Biochemist: The target is DnaJ (Hsp40) homolog, subfamily C, member 24, from Danio: MADYNAPQKDWYLILGACPTDDLQVLKQKYQKLVLMFHPDKQRPDVSEEEAEQHLQRFIDIDQAWKILSNEESRNEYNLQLRACELKQSWPVDAHITLDDMNWDYETECYSYTCRCGGEFILEKDETQEVETVVCCDSCSLSIEVKKGT

The starting minibinder is: GSKIFRKLYRRFFRKIKRSFRQLKRIIRKVIAEAKENGDPEDAAELLKFVFKENIKEIAKIIKRFIRRIIRLFRRRQQ

Modelled complex:
Amino acid sequence: MADYNAPQKDWYLILGACPTDDLQVLKQKYQKLVLMFHPDKQRPDVSEEEAEQHLQRFIDIDQAWKILSNEESRNEYNLQLRACELKQSWPVDAHITLDDMNWDYETECYSYTCRCGGEFILEKDETQEVETVVCCDSCSLSIEVKKGT
Amino acid sequence: GSKIFRKLYRRFFRKIKRSFRQLKRIIRKVIAEAKENGDPEDAAELLKFVFKENIKEIAKIIKRFIRRIIRLFRRRQQ
């Protein structure tokens, strides 16, 4: 789904791996993390909050492995990272929430005024992400929009 | 009516212009890096990826614009 925008999660970081690691090293790191965070390894006396965090960590580890263990999807992810780095000359000017933006019912989008006089426009179907970076339509500034936490 | 259409039209062209500006800038960076210390085949793969993503982005912008224009015309006919 993501074009040459930043991927939502850093799969290498989640595995504690480097982009230069070969598949065997990645597998070893994945297997170690699975043993550590597998739901069957949960202590029965941990809080519900700790159990949920542990489960989320396991889900993230499994997702990272799914992407990085396949040569085609790994290459696609690496190309996405490289394209994002090339695009990243946009400083983030502010961090706001959807509540800070103006909803335009007629055009079905959120808007926020840029200090340059232009606008930051977030389409309704782009609000699925927890955090989104939006670029001004007139200058090189960006804002980061959180989905309401 | 016509004020909403003009707002949609201006936003559409700004998004298209921005998309091509970003593409142009990325192409320049990839070519410059390839000339200095890069592998030409690696640069070609990256450029193909960037072009494909730009085409998808442009298509999305056009689709959204067309959808909104159609909605405007449907409301006027009621």
């Amino acid at each position: 789904m993501a074009d040459y925008n930043a991927p939502q999660k850093d799969w290498y970081l989640i595995l504690g791996a480097c982009p230069t690691d070969d598949l065997q090293v990645l597998k070893q790191k994945y297997q170690k993390l699975v043993l550590m965070f597998h739901p069957d390894k949960q202590r029965p006396d941990v809080s519900e909050e700790e159990a949920e965090q542990h489960l989320q960590r396991f889900i993230d580890i499994d997702q990272a492995w799914k992407i990085l263990s396949n040569e085609e999807s790994r290459n696609e992810y690496n190309l996405q990272l490289r394209a994002c780095e090339l695009k990243q000359s946009w400083p983030v000017d502010a961090h706001i929430t959807l509540d800070d933006m103006n909803w335009d019912y007629e055009t079905e989008c959120y808007s926020y005024t840029c200090r340059c006089g232009g606008e930051f426009i977030l389409e309704k179907d782009e609000t699925q992400e927890v955090e989104t970076v939006v670029c001004c339509d007139s200058c090189s500034l960006s804002i980061e929009v959180k989905k309401g936490t | 009516g016509s004020k909403i259409f003009r707002k949609l039209y201006r936003r559409f062209f700004r998004k298209i212009k921005r998309s091509f500006r970003q593409l142009k800038r990325i192409i320049r960076k990839v070519i410059a890096e390839a000339k200095e210390n890069g592998d030409p085949e690696d640069a070609a793969e990256l450029l193909k990826f960037v072009f494909k993503e730009n085409i998808k982005e442009i298509a999305k912008i056009i689709k959204r614009f067309i959808r909104r224009i159609i909605r405007l015309f449907r409301r006027r006919q009621q």

Structural biologist: The structures are computed, so every effect on binding is a prediction rather than a measurement.

Biochemist: Binder R14 forms a salt bridge with target D137, Q22 rests on target W90, and L46 on target L79, R82 and L86. Does the R14F, Q22E, L46H mutant hold the target more firmly?

Structural biologist: No, far less firmly, the prediction says. No reliable pose emerges, so contacts cannot explain it. The starting sequence remains our working design.

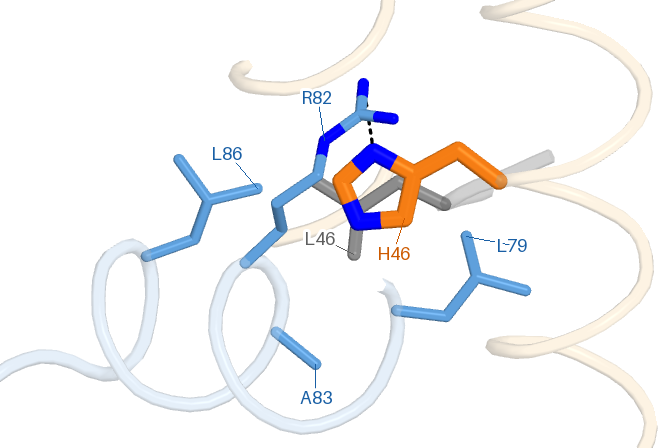
L46H beside target L79, R82, A83 and L86, with the old side chain gray, the new one orange and the target blue. In every panel, a dashed line is a polar contact in that particular model; a bond that most other predictions lack is treated as absent in the text.

Biochemist: What's the likely effect of R14H with F49Q? Binder F49 lies against target E76, L79, Q80 and A83.

Structural biologist: Likely a loss in binding. H14 touches target D137 without the salt bridge, and Q49 keeps only target L79 and Q80. Losing either the charge or the broad aromatic face could be responsible.

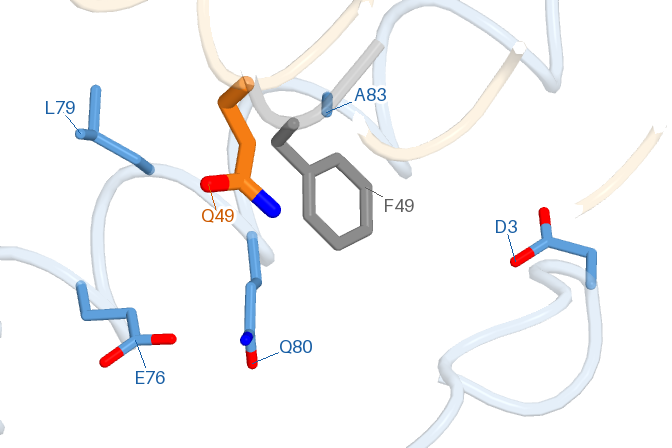
F49Q with target E76, L79, Q80 and A83.

Biochemist: In the binder's first helix, K7 pairs with target D104 and L8 touches target T107. What do you expect from K7M and L8F?

Structural biologist: Probably diminished binding. Both touch target T107, but methionine cannot form a salt bridge, and binder R11 loses its own to target D104 and E119. This acidic patch seems to prefer positive partners.

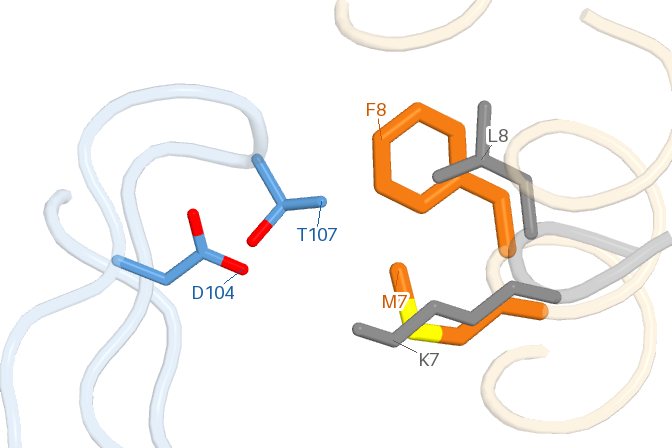
K7M and L8F with target D104 and T107.

Biochemist: Evaluate L8N, F49Y and K60H. Binder L8 meets target T107, F49 spans target E76 to A83, and K60 has no stable partner.

Structural biologist: Predicted affinity increases, and this becomes the working design. N8 adds a hydrogen bond to the backbone of target E106, Y49 preserves the ring's contacts, and H60 reaches target Y4. No mutation can take sole credit.

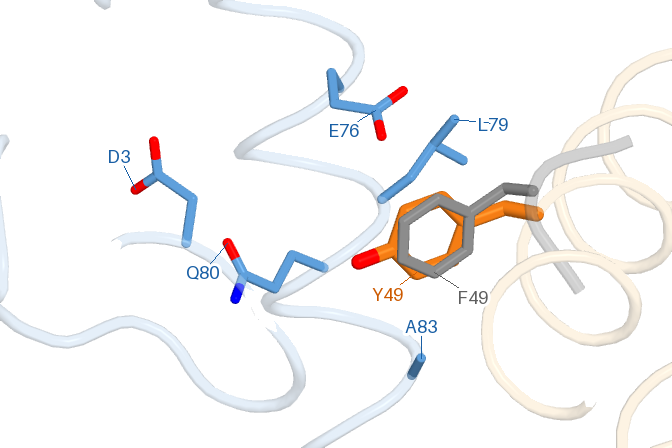
F49Y with target E76, L79, Q80 and A83.

Biochemist: Binder K29 touches target L86, while E45 hydrogen-bonds to target N75 and leans on L79. How does binding shift with K29P and E45T?

Structural biologist: Downward, in the prediction. The pose moves, P29 has no lasting contact, and T45 keeps only target L79. Proline may disturb the first helix, and threonine is probably too short to reach target N75.

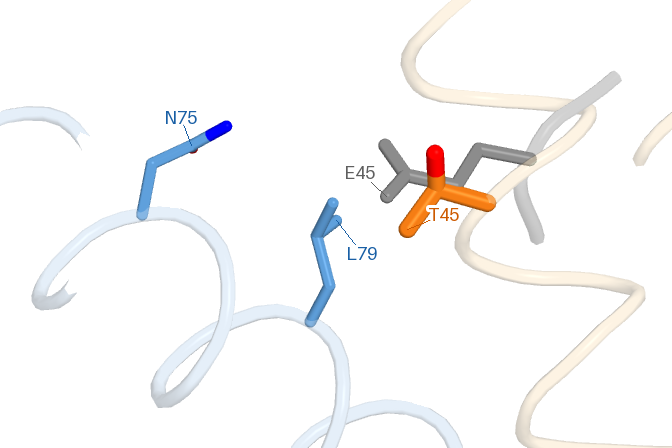
E45T with target N75 and L79.

Biochemist: What's the verdict on R18Y, E57V and H60Y? Binder R18 touches target C135, E57 grazes target Y4 and K87, and H60 rests on that Y4.

Structural biologist: Unfavourable, with weaker predicted binding. Y18 meets target V133 and C135, V57 meets target A2, and Y60 has no regular partner. The binder shifts and its K7 loses salt bridges to target D104 and E106, which may outweigh the new packing.

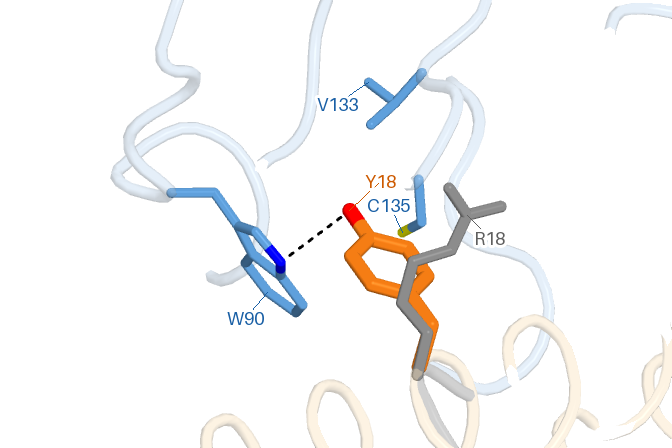
R18Y with target W90, V133 and C135, the old binder overlaid on the new pose.

Biochemist: From those same contacts, with target C135 and Y4, do R18Q and H60R give a firmer hold?

Structural biologist: No, the predicted hold is about as firm. Q18 hydrogen-bonds to the backbone of target I121 and C135, and R60 to that of target M1. Binder R11 and R21 lose hydrogen bonds, perhaps cancelling the gain.

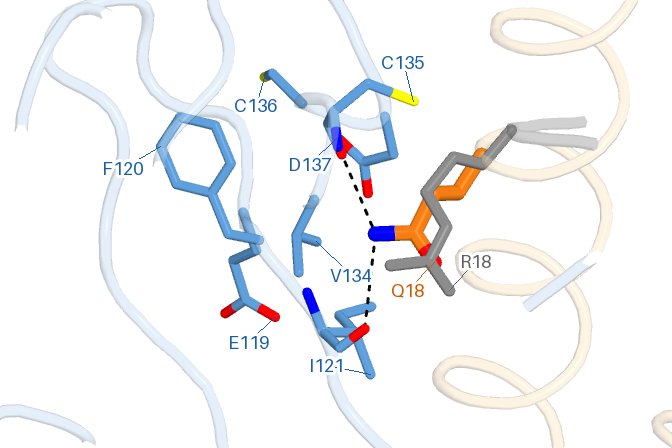
R18Q with target I121, C135 and D137.

Biochemist: Binder E33 only brushes target L86, and E53 sits near the similarly charged target E76. What's the likely effect of E33S and E53L?

Structural biologist: Likely no real change. S33 makes no consistent contact, while L53 settles against target D3 and Y4. Removing a repulsion sounds helpful, but the contacts don't reveal why no benefit follows.

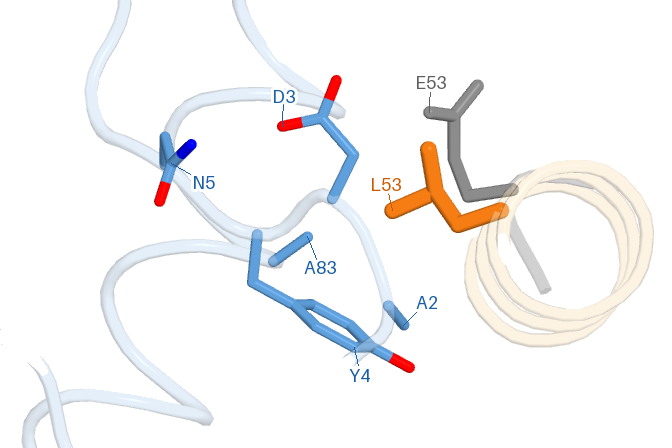
E53L with target D3 and Y4.

Biochemist: What do you expect from N8L and K52R? Binder N8 bonds to target E106's backbone and touches T107, and K52 pairs with target E76.

Structural biologist: Probably unchanged binding. R52 preserves the salt bridge, and L8 keeps target T107 but loses the hydrogen bond. That suggests the bond is dispensable, and that the earlier gain owes more to binder Y49 or H60.

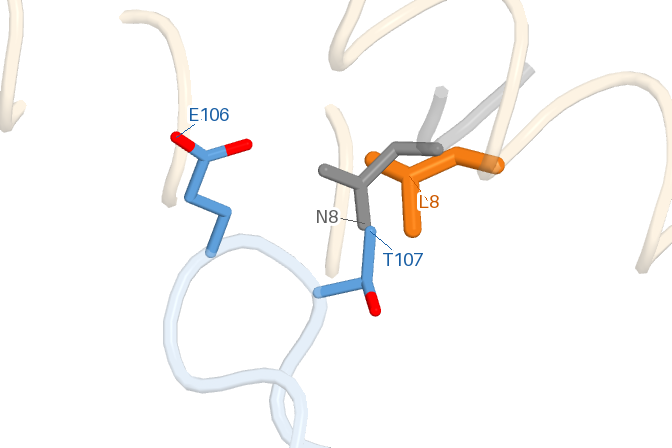
N8L with target E106 and T107.

Biochemist: Evaluate E45Y and K56Q, in the binder's second helix. E45 engages target N75 and L79, while K56 has no fixed partner.

Structural biologist: Predicted affinity decreases sharply. Q56 reaches target Y4, but Y45 loses target N75 and scarcely meets L79. Binder D42 also cedes its salt bridge with target R82 to binder E33. The ring may be a poor fit at 45, though both positions change together.

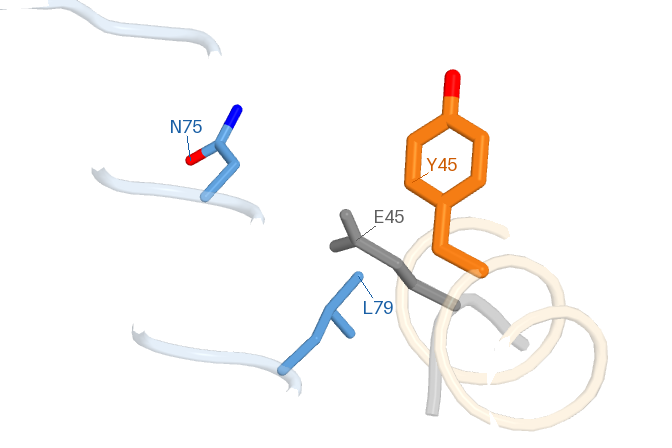
E45Y with target N75 and L79.

Biochemist: Binder R18 contacts target C135, and R21 bonds to target D137's backbone and touches S138. How does binding shift with R18I and R21F?

Structural biologist: Predicted binding doesn't shift appreciably, although the pose is different. I18 meets target K87, and F21 lies along target S138, C139 and S140. With the binder rearranged, this says little about either residue in the earlier pose.

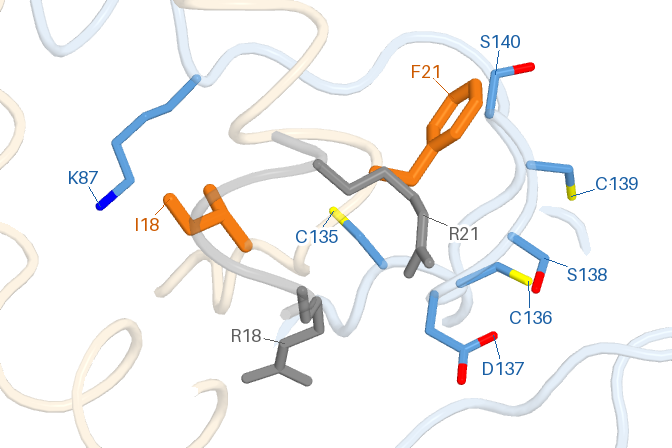
R18I and R21F with target K87, S138, C139 and S140.

Biochemist: What's the verdict on R18L and R25V, where the binder's arginines rest on target C135 and W90, respectively?

Structural biologist: Neutral, with predicted binding essentially unchanged. L18 touches target C135 and D137, and V25 still meets target W90. Nonpolar contact apparently serves as well as charge here.

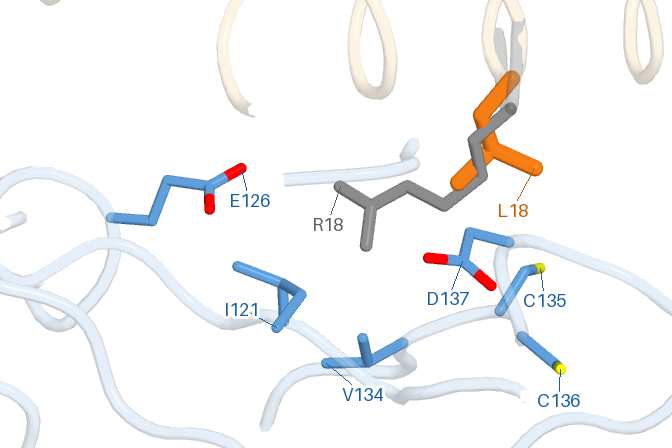
R18L with target C135 and D137.

Biochemist: Binder Q22 skims target W90 and C135, E45 engages target N75 and L79, and L46 rests on target L79 and R82. Do Q22W, E45T and L46W tighten the hold?

Structural biologist: No, the predicted hold is much weaker, with no trustworthy pose to inspect. Tryptophans may crowd the interface, but E45T also appears in an earlier weakened mutant.

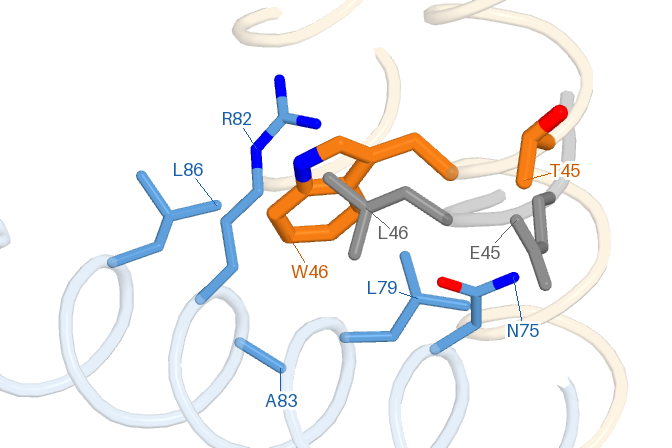
L46W and E45T with target N75, L79, R82 and L86.

Biochemist: What's the likely effect of E45Q, Y49L and K56N? Binder E45 bonds to target N75, Y49 covers target E76, L79, Q80 and A83, and K56 is unengaged.

Structural biologist: Likely a large loss in binding. Q45 keeps glutamate's contacts and N56 stays unengaged, but L49 loses target E76, and binder R11 loses target E119. The missing ring or the missing charge at 45 could matter, since retaining the hydrogen bond isn't enough.

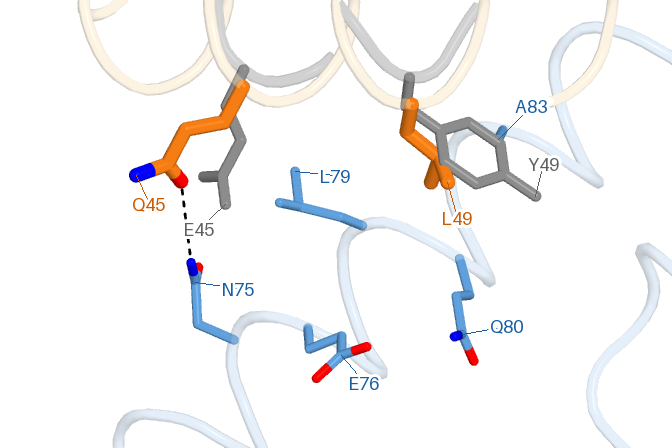
Y49L and E45Q with target N75, E76, L79, Q80 and A83.

Biochemist: What do you expect from R18V and Q22N? Binder R18 lies on target C135, and Q22 just reaches target W90 and C135.

Structural biologist: Probably improved binding, so both enter the working design. V18 meets target D137 and N22 sits against target W90. Binder K15 and K17 gain hydrogen bonds to the backbone of target I121 and D137, respectively. The shorter pair may seat the helix better, although shortening 18 in other mutants brings no gain.

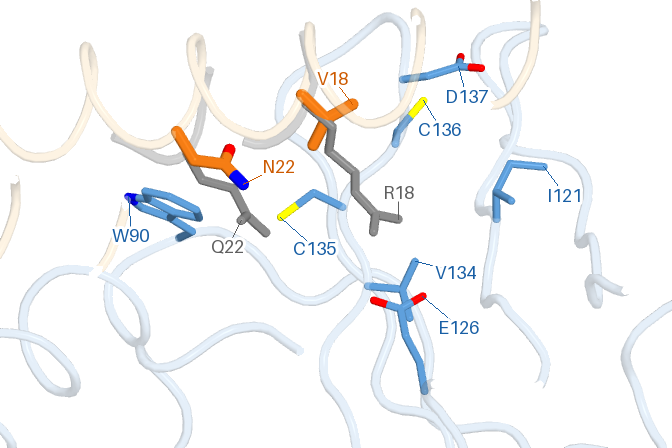
R18V and Q22N with target W90, C135 and D137.

Biochemist: Evaluate V50L and R68K. Binder V50 hardly reaches target Y4 and A83, while R68 bonds to target T107's backbone, touches E108 and pairs with E123.

Structural biologist: Predicted affinity increases, and the working design takes both. L50 packs against target Y4, plausibly through its extra length. K68 keeps the hydrogen bond and salt bridge, while binder H60 and R64 gain polar links to target D125. Either mutation could contribute.

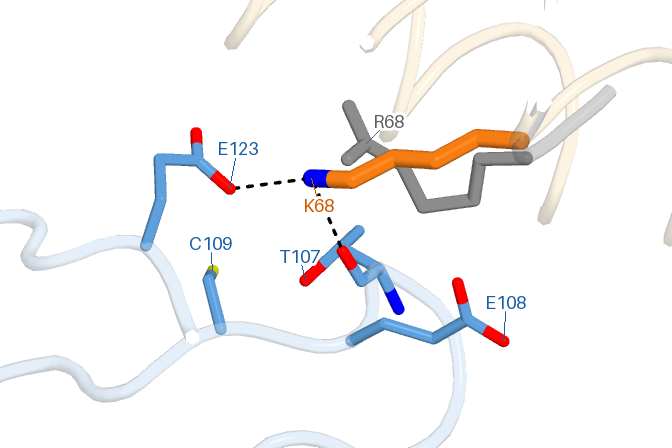
R68K with target T107, E108 and E123.

Biochemist: Binder I4 touches target E106, and K24 has no persistent contact. How does binding shift with I4R and K24A?

Structural biologist: It stays about level in the prediction. R4 touches target E106 without forming a salt bridge, and A24 remains unengaged. Placing a positive charge near an acid apparently guarantees nothing.

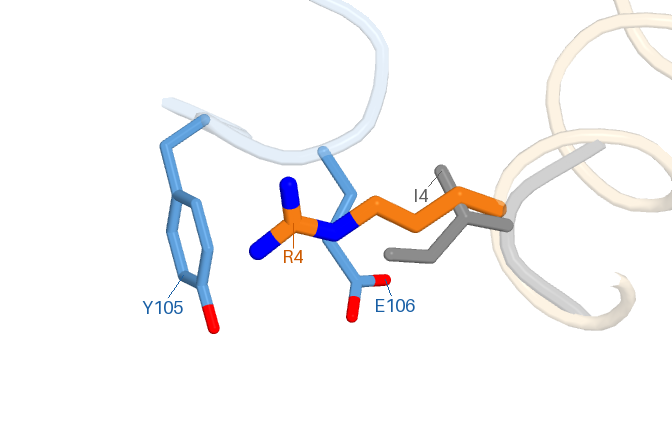
I4R with target Y105 and E106.

Biochemist: What's the verdict on R14K and I26L? Binder R14 pairs with target D137, and I26 lies against target Y4 and W90.

Structural biologist: Neutral, with no real predicted change. K14 preserves the salt bridge. L26 keeps target W90 and trades Y4 for L86 and K87, seemingly an even exchange.

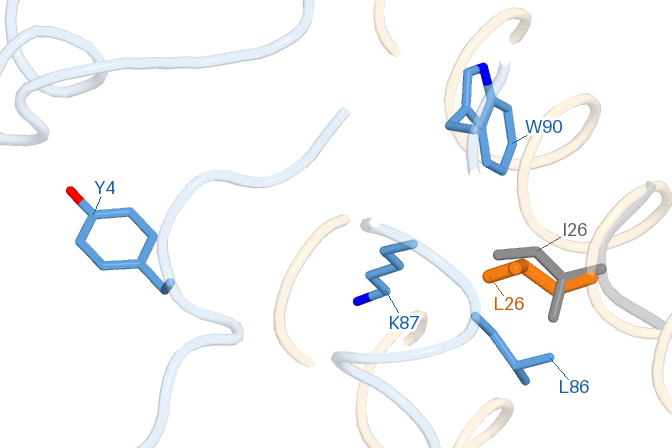
I26L with target Y4, L86, K87 and W90.

Biochemist: Which design comes out best overall?

Structural biologist: The working design carrying L8N, R18V, Q22N, F49Y, V50L, K60H and R68K. It is predicted to bind far better than the start, with a confidently modelled interface: GSKIFRKNYRRFFRKIKVSFRNLKRIIRKVIAEAKENGDPEDAAELLKYLFKENIKEIAHIIKRFIRKIIRLFRRRQQ

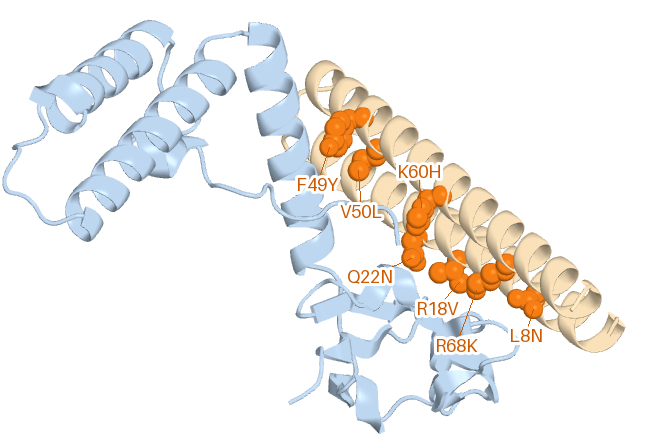
The final complex, with the target pale blue, the binder pale orange and the changed side chains as orange spheres.

Biochemist: So what does this target want from a binder?

Structural biologist: The predictions favor positive side chains facing its acids: binder K7 and R11 at target D104 and E119, arginine or lysine at 14 against target D137, and binder R64 and K68 around target E123 and D125. Along the target's N75 to A83 stretch, they favor binder E45, L46 and an aromatic ring at 49. They also favor compact binder residues at 18 and 22, beside target D137 and W90, and aliphatic ones at 26 and 50, near target Y4.

Binder positions 4, 24, 33 and 53 appear tolerant. Avoid removing the charges at 7, 14 or 45, losing the ring at 49, putting rings at 46, or adding proline at 29. Each of those warnings is an inference from mutants carrying several changes.